Nanobody mutations at the surface of a RING-type E3 ubiquitin transferase

This site on a RING-type E3 ubiquitin transferase from Pentapetalae is made mostly of loops, where nonpolar side chains lie among backbone polar groups and charges of both signs. The chemical problem for a nanobody is to cover the nonpolar surface while giving any polar group it buries a substitute for water. All structures here are computed, and whether binding rises or falls is a prediction that no experiment has checked.

Target sequence: MNNPGTLATKQVGEKGLSVSELEKLPKVTGKELLLGTDCAVCLEEVGAEQPARMVPGCNHGFHLECADTWLSEHPICPVCRAKLEPMLFDPSDVNP

Starting nanobody: EVQLVESGGGLVQPGGSLRLSCAASDYTFEYYNMGWYRQAPGKGREFVAAISVAGFTKYADSVKGRFTISRDNSKNTVYLQMNSLRAEDTAVYYCAALDNYNLRAAYWGQGTQVTVSS

This is the structural model for those sequences.
């Protein structure tokens, strides 16, 4: 899902996470972000009560919407650039 | 380590325009949040504009509506289009790569002088 200010372009190459894969990522609030509350996607702070998403493995966190938008197009952590590997998801739980 | 080189500064009359460029030598440029800062004589460096890896932008209030930050990841370059320039915009402008953990400037270019004078 694109931000309102971003024009869609043709997708080439690497694909991001599907909706079902995004739903498996930890959903928390800003106060639960252990590594900091600055969202590297939008450059704004994640408020203590705002919905947030953490990347498995590295535990970097972002606003829920920011993480989902970014990861739907880029399967890497915006902070540490770790690639989200298929092994982070149960392969037998994949839905078409 | 990121190496950053600014260009495009110069002398311009009030109301004029300049476009600054900042070339990065790091092949992972597309994963950095980038910013522009400036330092006038006798003052500390101040934030001007930032652009995230996802294309979100922020601006200092003093430049909002006049300056536009953009990036071209295929050229490892970030730009600052400066319109309606004023004397108070006179400063050395620095490109910075931000630390994505805390969004503070971590790597700096050498700076490019912008002088707005009637």
């Amino acid at each position: 899902m694109n931000n309102p200010g971003t024009l869609a372009t043709k997708q080439v190459g690497e694909k991001g996470l599907s909706v079902s894969e995004l739903e498996k990522l930890p959903k928390v609030t800003g106060k639960e972000l252990l590594l900091g509350t600055d969202c590297a996607v939008c450059l704004e702070e994640v408020g203590a009560e705002q919905p947030a998403r953490m990347v498995p493995g590295c535990n970097h966190g972002f606003h829920l919407e920011c993480a989902d938008t970014w990861l739907s197009e880029h399967p890497i952590c915006p902070v540490c650039r770790a690639k989200l590997e298929p092994m982070l998801f149960d392969p037998s739980d994949v839905n078409p | 380590e990121v190496q950053l080189v600014e260009s495009g500064g110069g002398l311009v009359q009030p109301g004029g325009s300049l476009r600054l460029s900042c070339a990065a030598s790091d092949y992972t440029f597309e994963y950095y949040n980038m910013g522009w800062y400036r330092q006038a004589p006798g003052k500390g460096r101040e934030f001007v504009a930032a652009i995230s890896v996802a294309g979100f932008t922020k601006y200092a209030d003093s430049v909002k509506g006049r300056f536009t930050i953009s990036r071209d990841n295929s050229k490892n370059t970030v730009y600052l289009q400066m319109n309606s320039l004023r004397a108070e915009d006179t400063a050395v402008y620095y490109c910075a790569a931000l630390d994505n953990y805390n969004l503070r400037a971590a790597y700096w270019g050498q700076g490019t002088q912008v002088t707005v004078s009637s």

Numbering runs sequentially along each chain and follows no antibody scheme. At the start, the binder's CDR1 meets target I76 and R81 at one side and A40 and L43 at the other. CDR2 lies along target V41 to E44 and touches W70, while CDR3 reaches residues including D38, P78 and V79. Each candidate mutates the baseline, the best design so far, and is compared with it. Mutations are always in the binder and carry forward only where stated.

Candidate 1. With F56Y in CDR2 and Y101L in CDR3, predicted affinity increases greatly. Tyrosine 56 covers target V41 and C42 as phenylalanine did. Binder Y101 rested against target H60 and V79, whereas leucine only grazes these, L35 and D38, and binder L103 loses its contact with target A40. The contacts do not explain the gain, and neither mutation can be credited alone. Both enter the baseline.

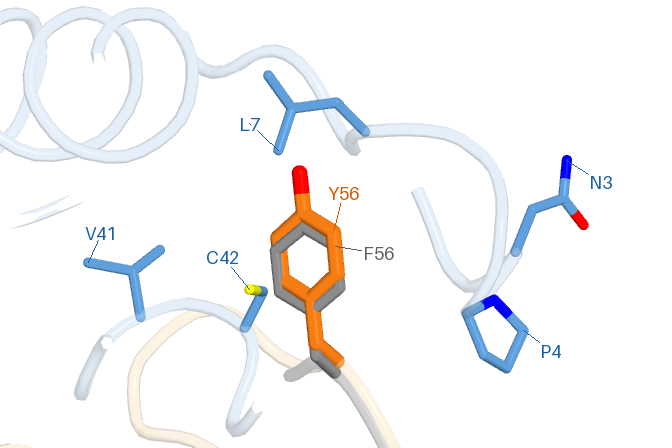
F56Y beside target V41 and C42, with the old side chain gray, the new one orange and target residues blue. Each close-up shows one of several predicted models, with close polar atoms joined by dashes; the text counts only contacts that most of the models share.

Candidate 2. I51K, A54V and T57S, all in CDR2, bring a large decrease in predicted affinity. Binder I51 had brushed target L43, A54 had brushed V41 and W70, and T57 had no stable contact. The variant cannot be placed reliably on the target. A poorly accommodated lysine or crowding by valine could be responsible, but the effects are not separated.

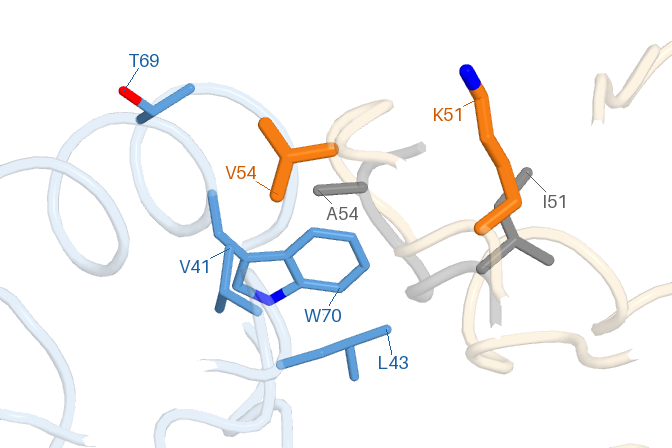
A54V and I51K near target V41, L43, T69 and W70.

Candidate 3. S52L in CDR2 decreases predicted affinity sharply, leaving no dependable binding geometry. The serine hydrogen-bonds to the backbone of target V41 and lies against L43. Leucine has no hydroxyl and needs more room, so the likely lesson is that a spot with nonpolar neighbours can still need a small polar side chain.

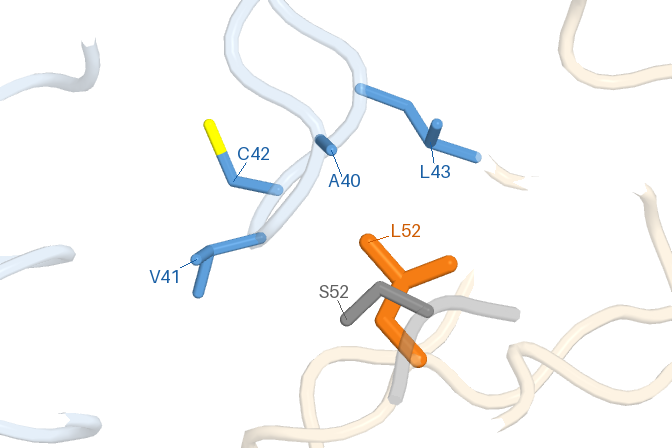
S52L beside target A40, V41, C42 and L43.

Candidate 4. T28V in CDR1 leaves predicted affinity essentially unchanged. Replacing the hydroxyl with a methyl group removes a hydrogen bond to target R81, and valine finds no lasting contact. That bond seems to be worth little, perhaps because water competes for it. The baseline keeps threonine.

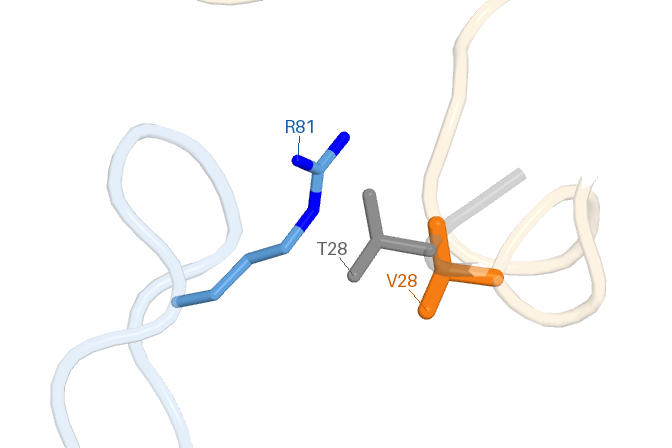
T28V and target R81.

Candidate 5. When L101G and L103D are combined in CDR3, predicted affinity decreases. Glycine retains only a faint contact with target V79. Binder L103 lay against target D38 and L43, and aspartate instead puts a negative charge near the acidic D38. The nanobody shifts, and its N33 comes away from target L43. Repulsion and lost nonpolar contact are both plausible causes.

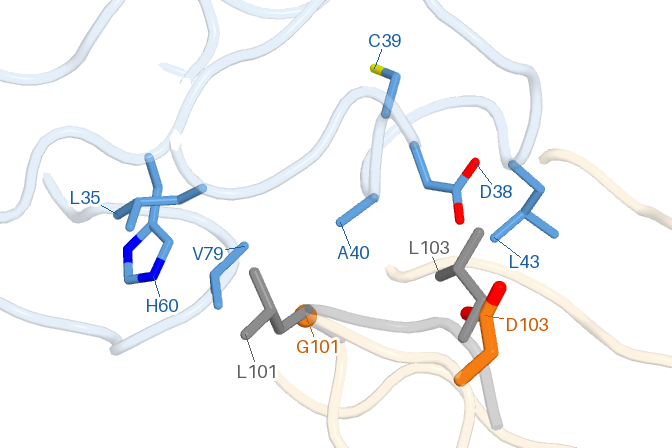
L103D and L101G among target L35, D38, A40, L43 and V79.

Candidate 6. L103D alone produces a large decrease in predicted affinity. The aspartate keeps none of leucine's contacts with target D38 and L43, the nanobody again moves, and binder N33 again loses target L43. Leucine appears to help seat the binder here. The contacts do not show why the loss is milder when L101G is also present.

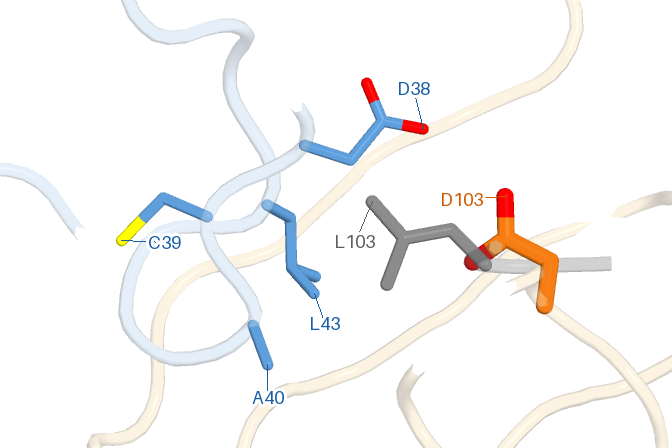
L103D near target D38, C39, A40 and L43.

Candidate 7. With K58W in CDR2, predicted affinity decreases steeply. Lysine runs alongside target L43 and E44, and its flexible chain and positive tip suit that pairing of nonpolar and acidic residues. Tryptophan is bulky, rigid and uncharged, any of which may explain why the variant has no credible modelled complex.

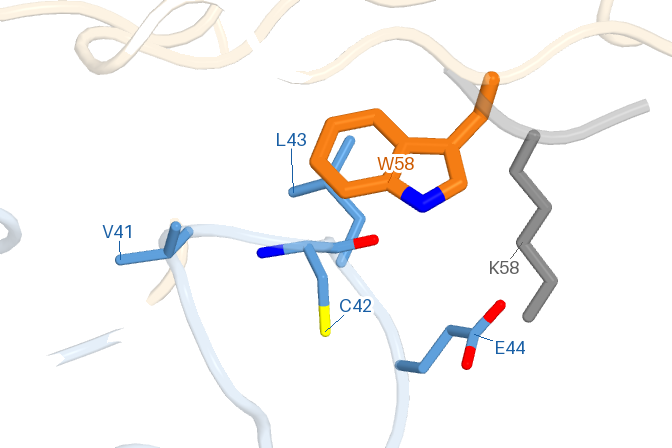
K58W beside target V41, C42, L43 and E44.

Candidate 8. T28D in CDR1, Y56F in CDR2 and N102T in CDR3 together increase predicted affinity. Aspartate 28 lies against target R81 and replaces threonine's hydrogen bond with a salt bridge. The restored phenylalanine still covers target V41 and C42, and position 102 remains in marginal contact with target D38. The charge pair is the most evident explanation, though it is not tested alone. All three mutations carry forward.

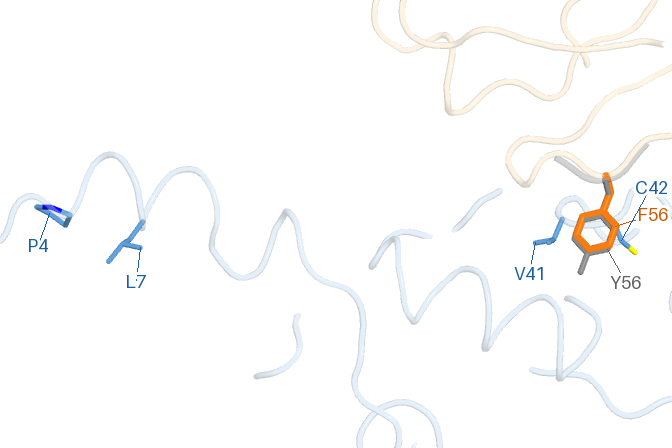
Y56F beside target P4, L7, V41 and C42.

Candidate 9. V53I in CDR2 increases predicted affinity. Valine touched W70, on the target's helix, and isoleucine keeps that contact while also reaching target P78. One extra carbon probably fills nonpolar space between the two rings without forcing its neighbours to move. I53 joins the baseline.

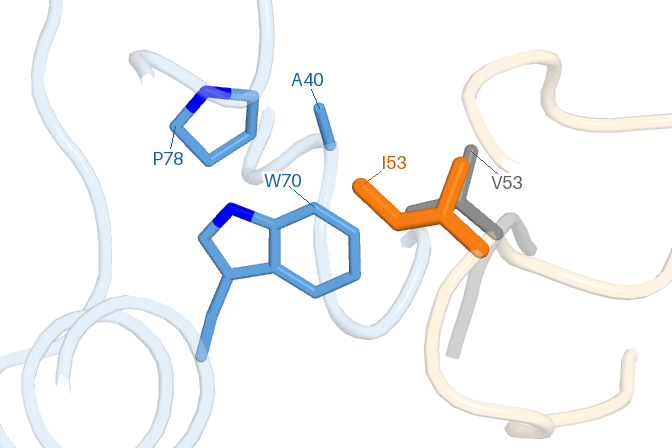
V53I with target A40, W70 and P78.

Candidate 10. After A50M and I53Y in CDR2, predicted affinity decreases heavily. Binder A50 only skimmed target L43, while I53 fitted against W70 and P78. Both replacements are larger, and no trustworthy placement emerges. Crowding is a reasonable guess, but this pair does not locate it.

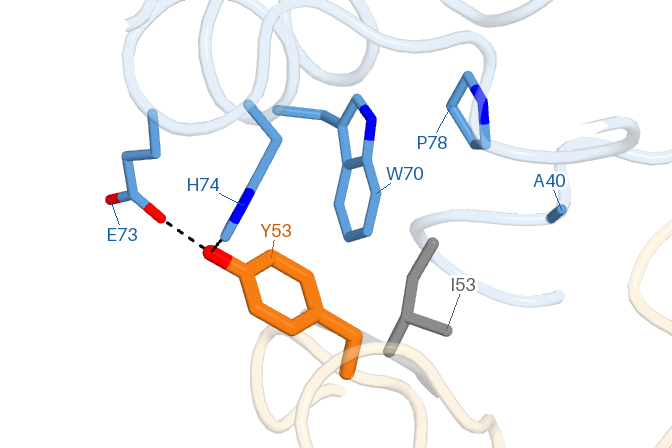
I53Y near target W70, H74 and P78.

Candidate 11. N33I in CDR1 with S52D in CDR2 gives a large decrease in predicted affinity, and the bound arrangement becomes uncertain. The original residues hydrogen-bond to the backbone of target A40 and V41, respectively, and both touch L43. Isoleucine's side chain cannot form such a bond, and aspartate is costly to shield from water. Either could be damaging.

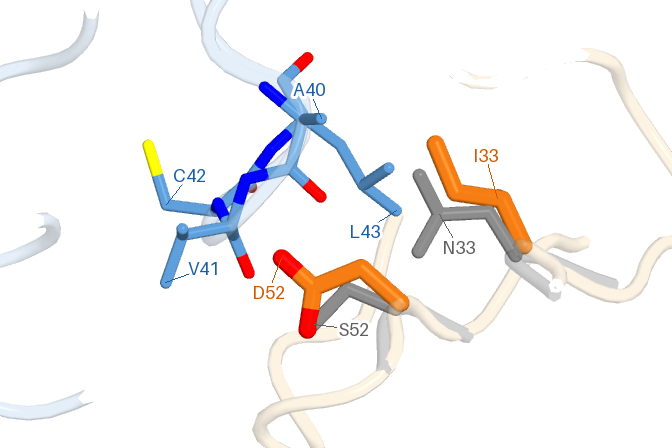
S52D and N33I, laid onto the earlier design's pose, beside target A40, V41 and L43.

Candidate 12. N100H in CDR3 decreases predicted affinity by a wide margin. Asparagine hydrogen-bonds to the backbone of target P78. Histidine gives that up, instead touching target V79 and R81 and hydrogen-bonding to R81, while binder L103 regains target A40. The new contacts do not compensate, which suggests that the well-placed backbone bond matters more.

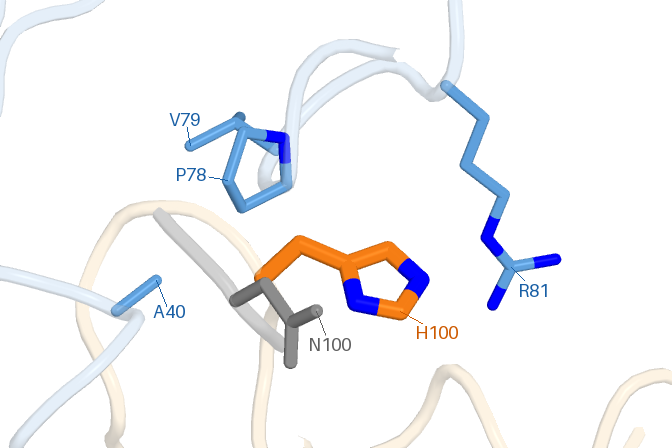
N100H among target A40, P78, V79 and R81.

Candidate 13. For E30L in CDR1 and L101I in CDR3, the decrease in predicted affinity is large. Position 30 trades a slight touch on target W70 for contact with H74. Isoleucine 101 rests against target V79, as leucine does in the current baseline, and binder N100 gains contact with target A40. These changes do not account for the loss or show which mutation causes it.

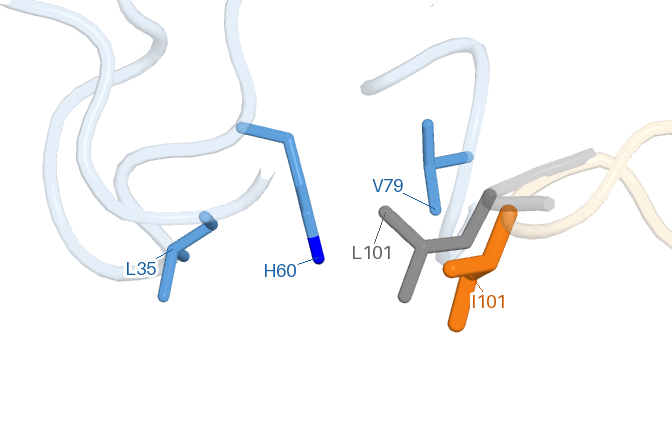
L101I near target L35, H60 and V79.

Candidate 14. S52A, I53Y and F56R in CDR2 decrease predicted affinity severely, and no convincing complex forms in the model. Alanine lacks the hydroxyl that bonded to the backbone of target V41. Tyrosine adds bulk where isoleucine met target W70 and P78, and arginine brings charge where phenylalanine covered target V41 and C42. Each is a possible cause.

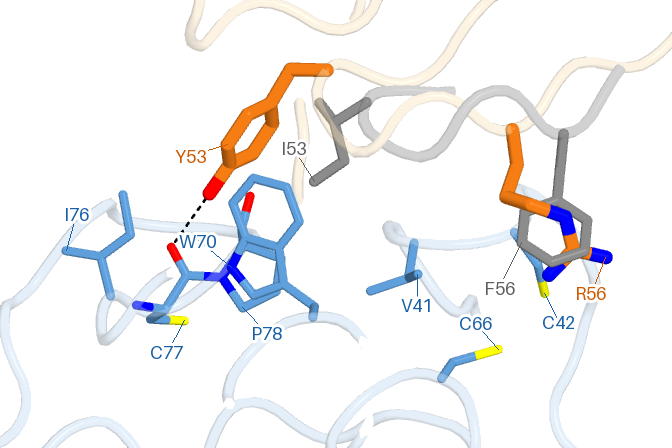
I53Y and F56R with target V41, C42, W70 and P78.

Candidate 15. With Y31T in CDR1 and F56S in CDR2, predicted affinity decreases. Binder Y31 spanned target W70, H74, I76 and R81, whereas threonine keeps only R81, adding hydrogen bonds that include one through backbone. Serine 56 retains target C42 but loses V41. The new bonds apparently cannot repay the surface that the two rings covered, though each ring's share is unknown.

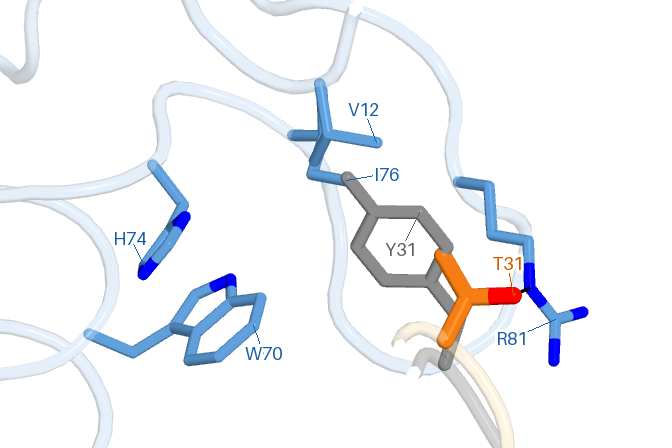
Y31T near target W70, H74, I76 and R81.

Candidate 16. I53Y, now on its own, causes a large decrease in predicted affinity, with no reliable placement. The space by target W70 and P78 accepts valine and favors isoleucine, but seems unable to take a phenol ring. This mutation could be enough to explain candidates 10 and 14, so those say little about their other mutations.

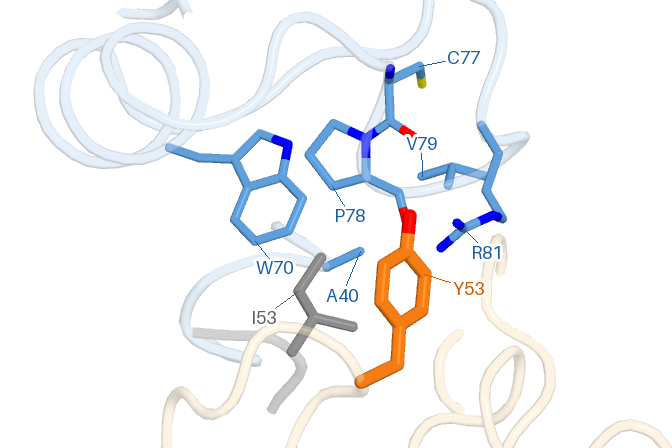
I53Y beside target W70, C77, P78 and V79.

Candidate 17. S52Q in CDR2 sharply decreases predicted affinity and leaves the complex ill-defined. Glutamine can hydrogen-bond, but its amide sits farther out than the serine hydroxyl that reaches the backbone of target V41 beside L43. Taken with S52L, this suggests that polarity is insufficient and the side chain must also be short.

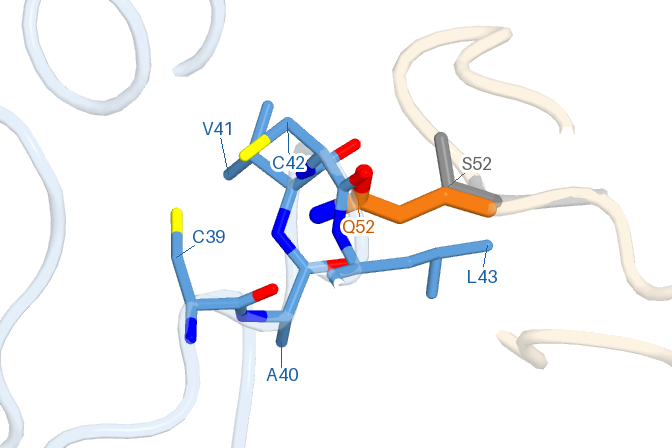
S52Q, laid onto the earlier design's pose, near target A40, V41, C42 and L43.

Candidate 18. Y31R in CDR1 decreases predicted affinity. Arginine keeps tyrosine's contacts with target I76 and R81, but loses W70 and H74 and sets its positive charge near that of R81. Threonine also lost those two ring contacts, so reduced coverage is a likely common cause, with repulsion perhaps adding to it here.

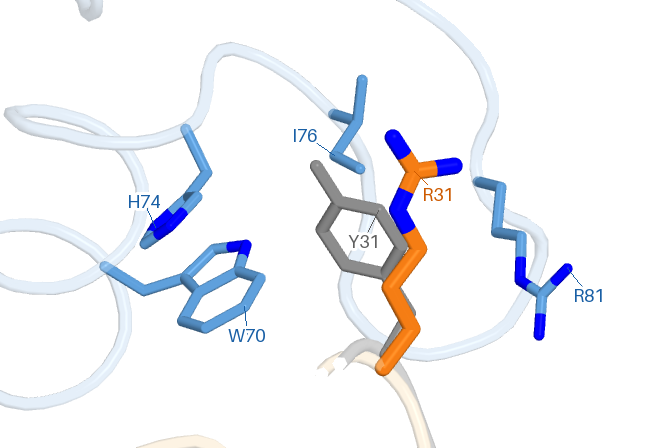
Y31R among target W70, H74, I76 and R81.

Candidate 19. I53R and K58Q in CDR2, with L103W in CDR3, lead to a large decrease in predicted affinity and no dependable binding geometry. Arginine introduces charge where isoleucine met target W70 and P78. Glutamine cannot reproduce the salt bridge to target E44 made by baseline K58, which also hydrogen-bonds to the backbone of target L43. Tryptophan may crowd target D38 and L43. Their separate effects are unresolved.

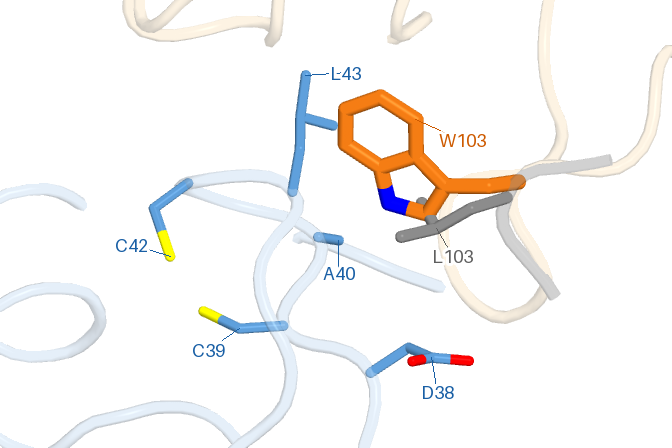
L103W, laid onto the earlier design's pose, beside target D38, A40 and L43.

The best design overall is candidate 9, which differs from the start by T28D, V53I, Y101L and N102T, with position 56 back at phenylalanine. Its predicted affinity is much higher than the starting nanobody's, and its interface is modelled with confidence.

Final nanobody: EVQLVESGGGLVQPGGSLRLSCAASDYDFEYYNMGWYRQAPGKGREFVAAISIAGFTKYADSVKGRFTISRDNSKNTVYLQMNSLRAEDTAVYYCAALDNLTLRAAYWGQGTQVTVSS

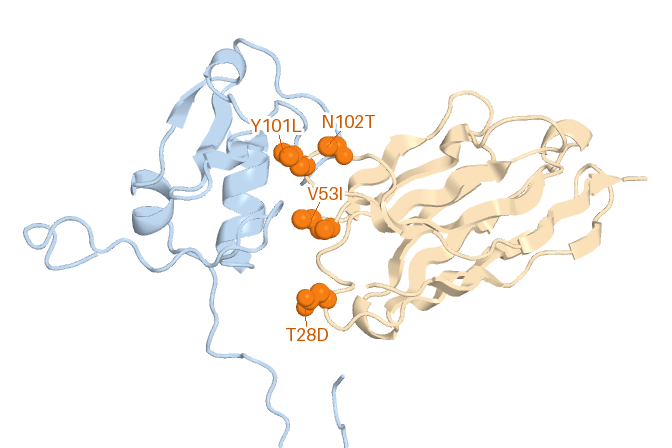
The whole final complex, with the target pale blue, the binder pale orange and the side chains that differ from the start as orange spheres.

For this target, the predictions favor compact polar side chains that reach its loop backbone: binder S52 to target V41, N100 to P78 and, on less direct evidence, N33 to A40. Around these they favor closely fitted nonpolar and aromatic groups: binder I53 against target W70 and P78, L103 against D38 and L43, and Y31 across W70, H74, I76 and R81. An aromatic residue at binder position 56 over target V41 and C42, and L101 by target V79, are supported only in combination with other mutations.

The favored charges are complementary, with binder K58 facing target E44 and binder D28 facing target R81, though the benefit of D28 is not isolated. The predictions argue against enlarging binder position 52, placing bulky rings at 53 or 58, putting like charges beside target D38 or R81, and trading a hydrogen bond to the target's backbone for extra side-chain contact.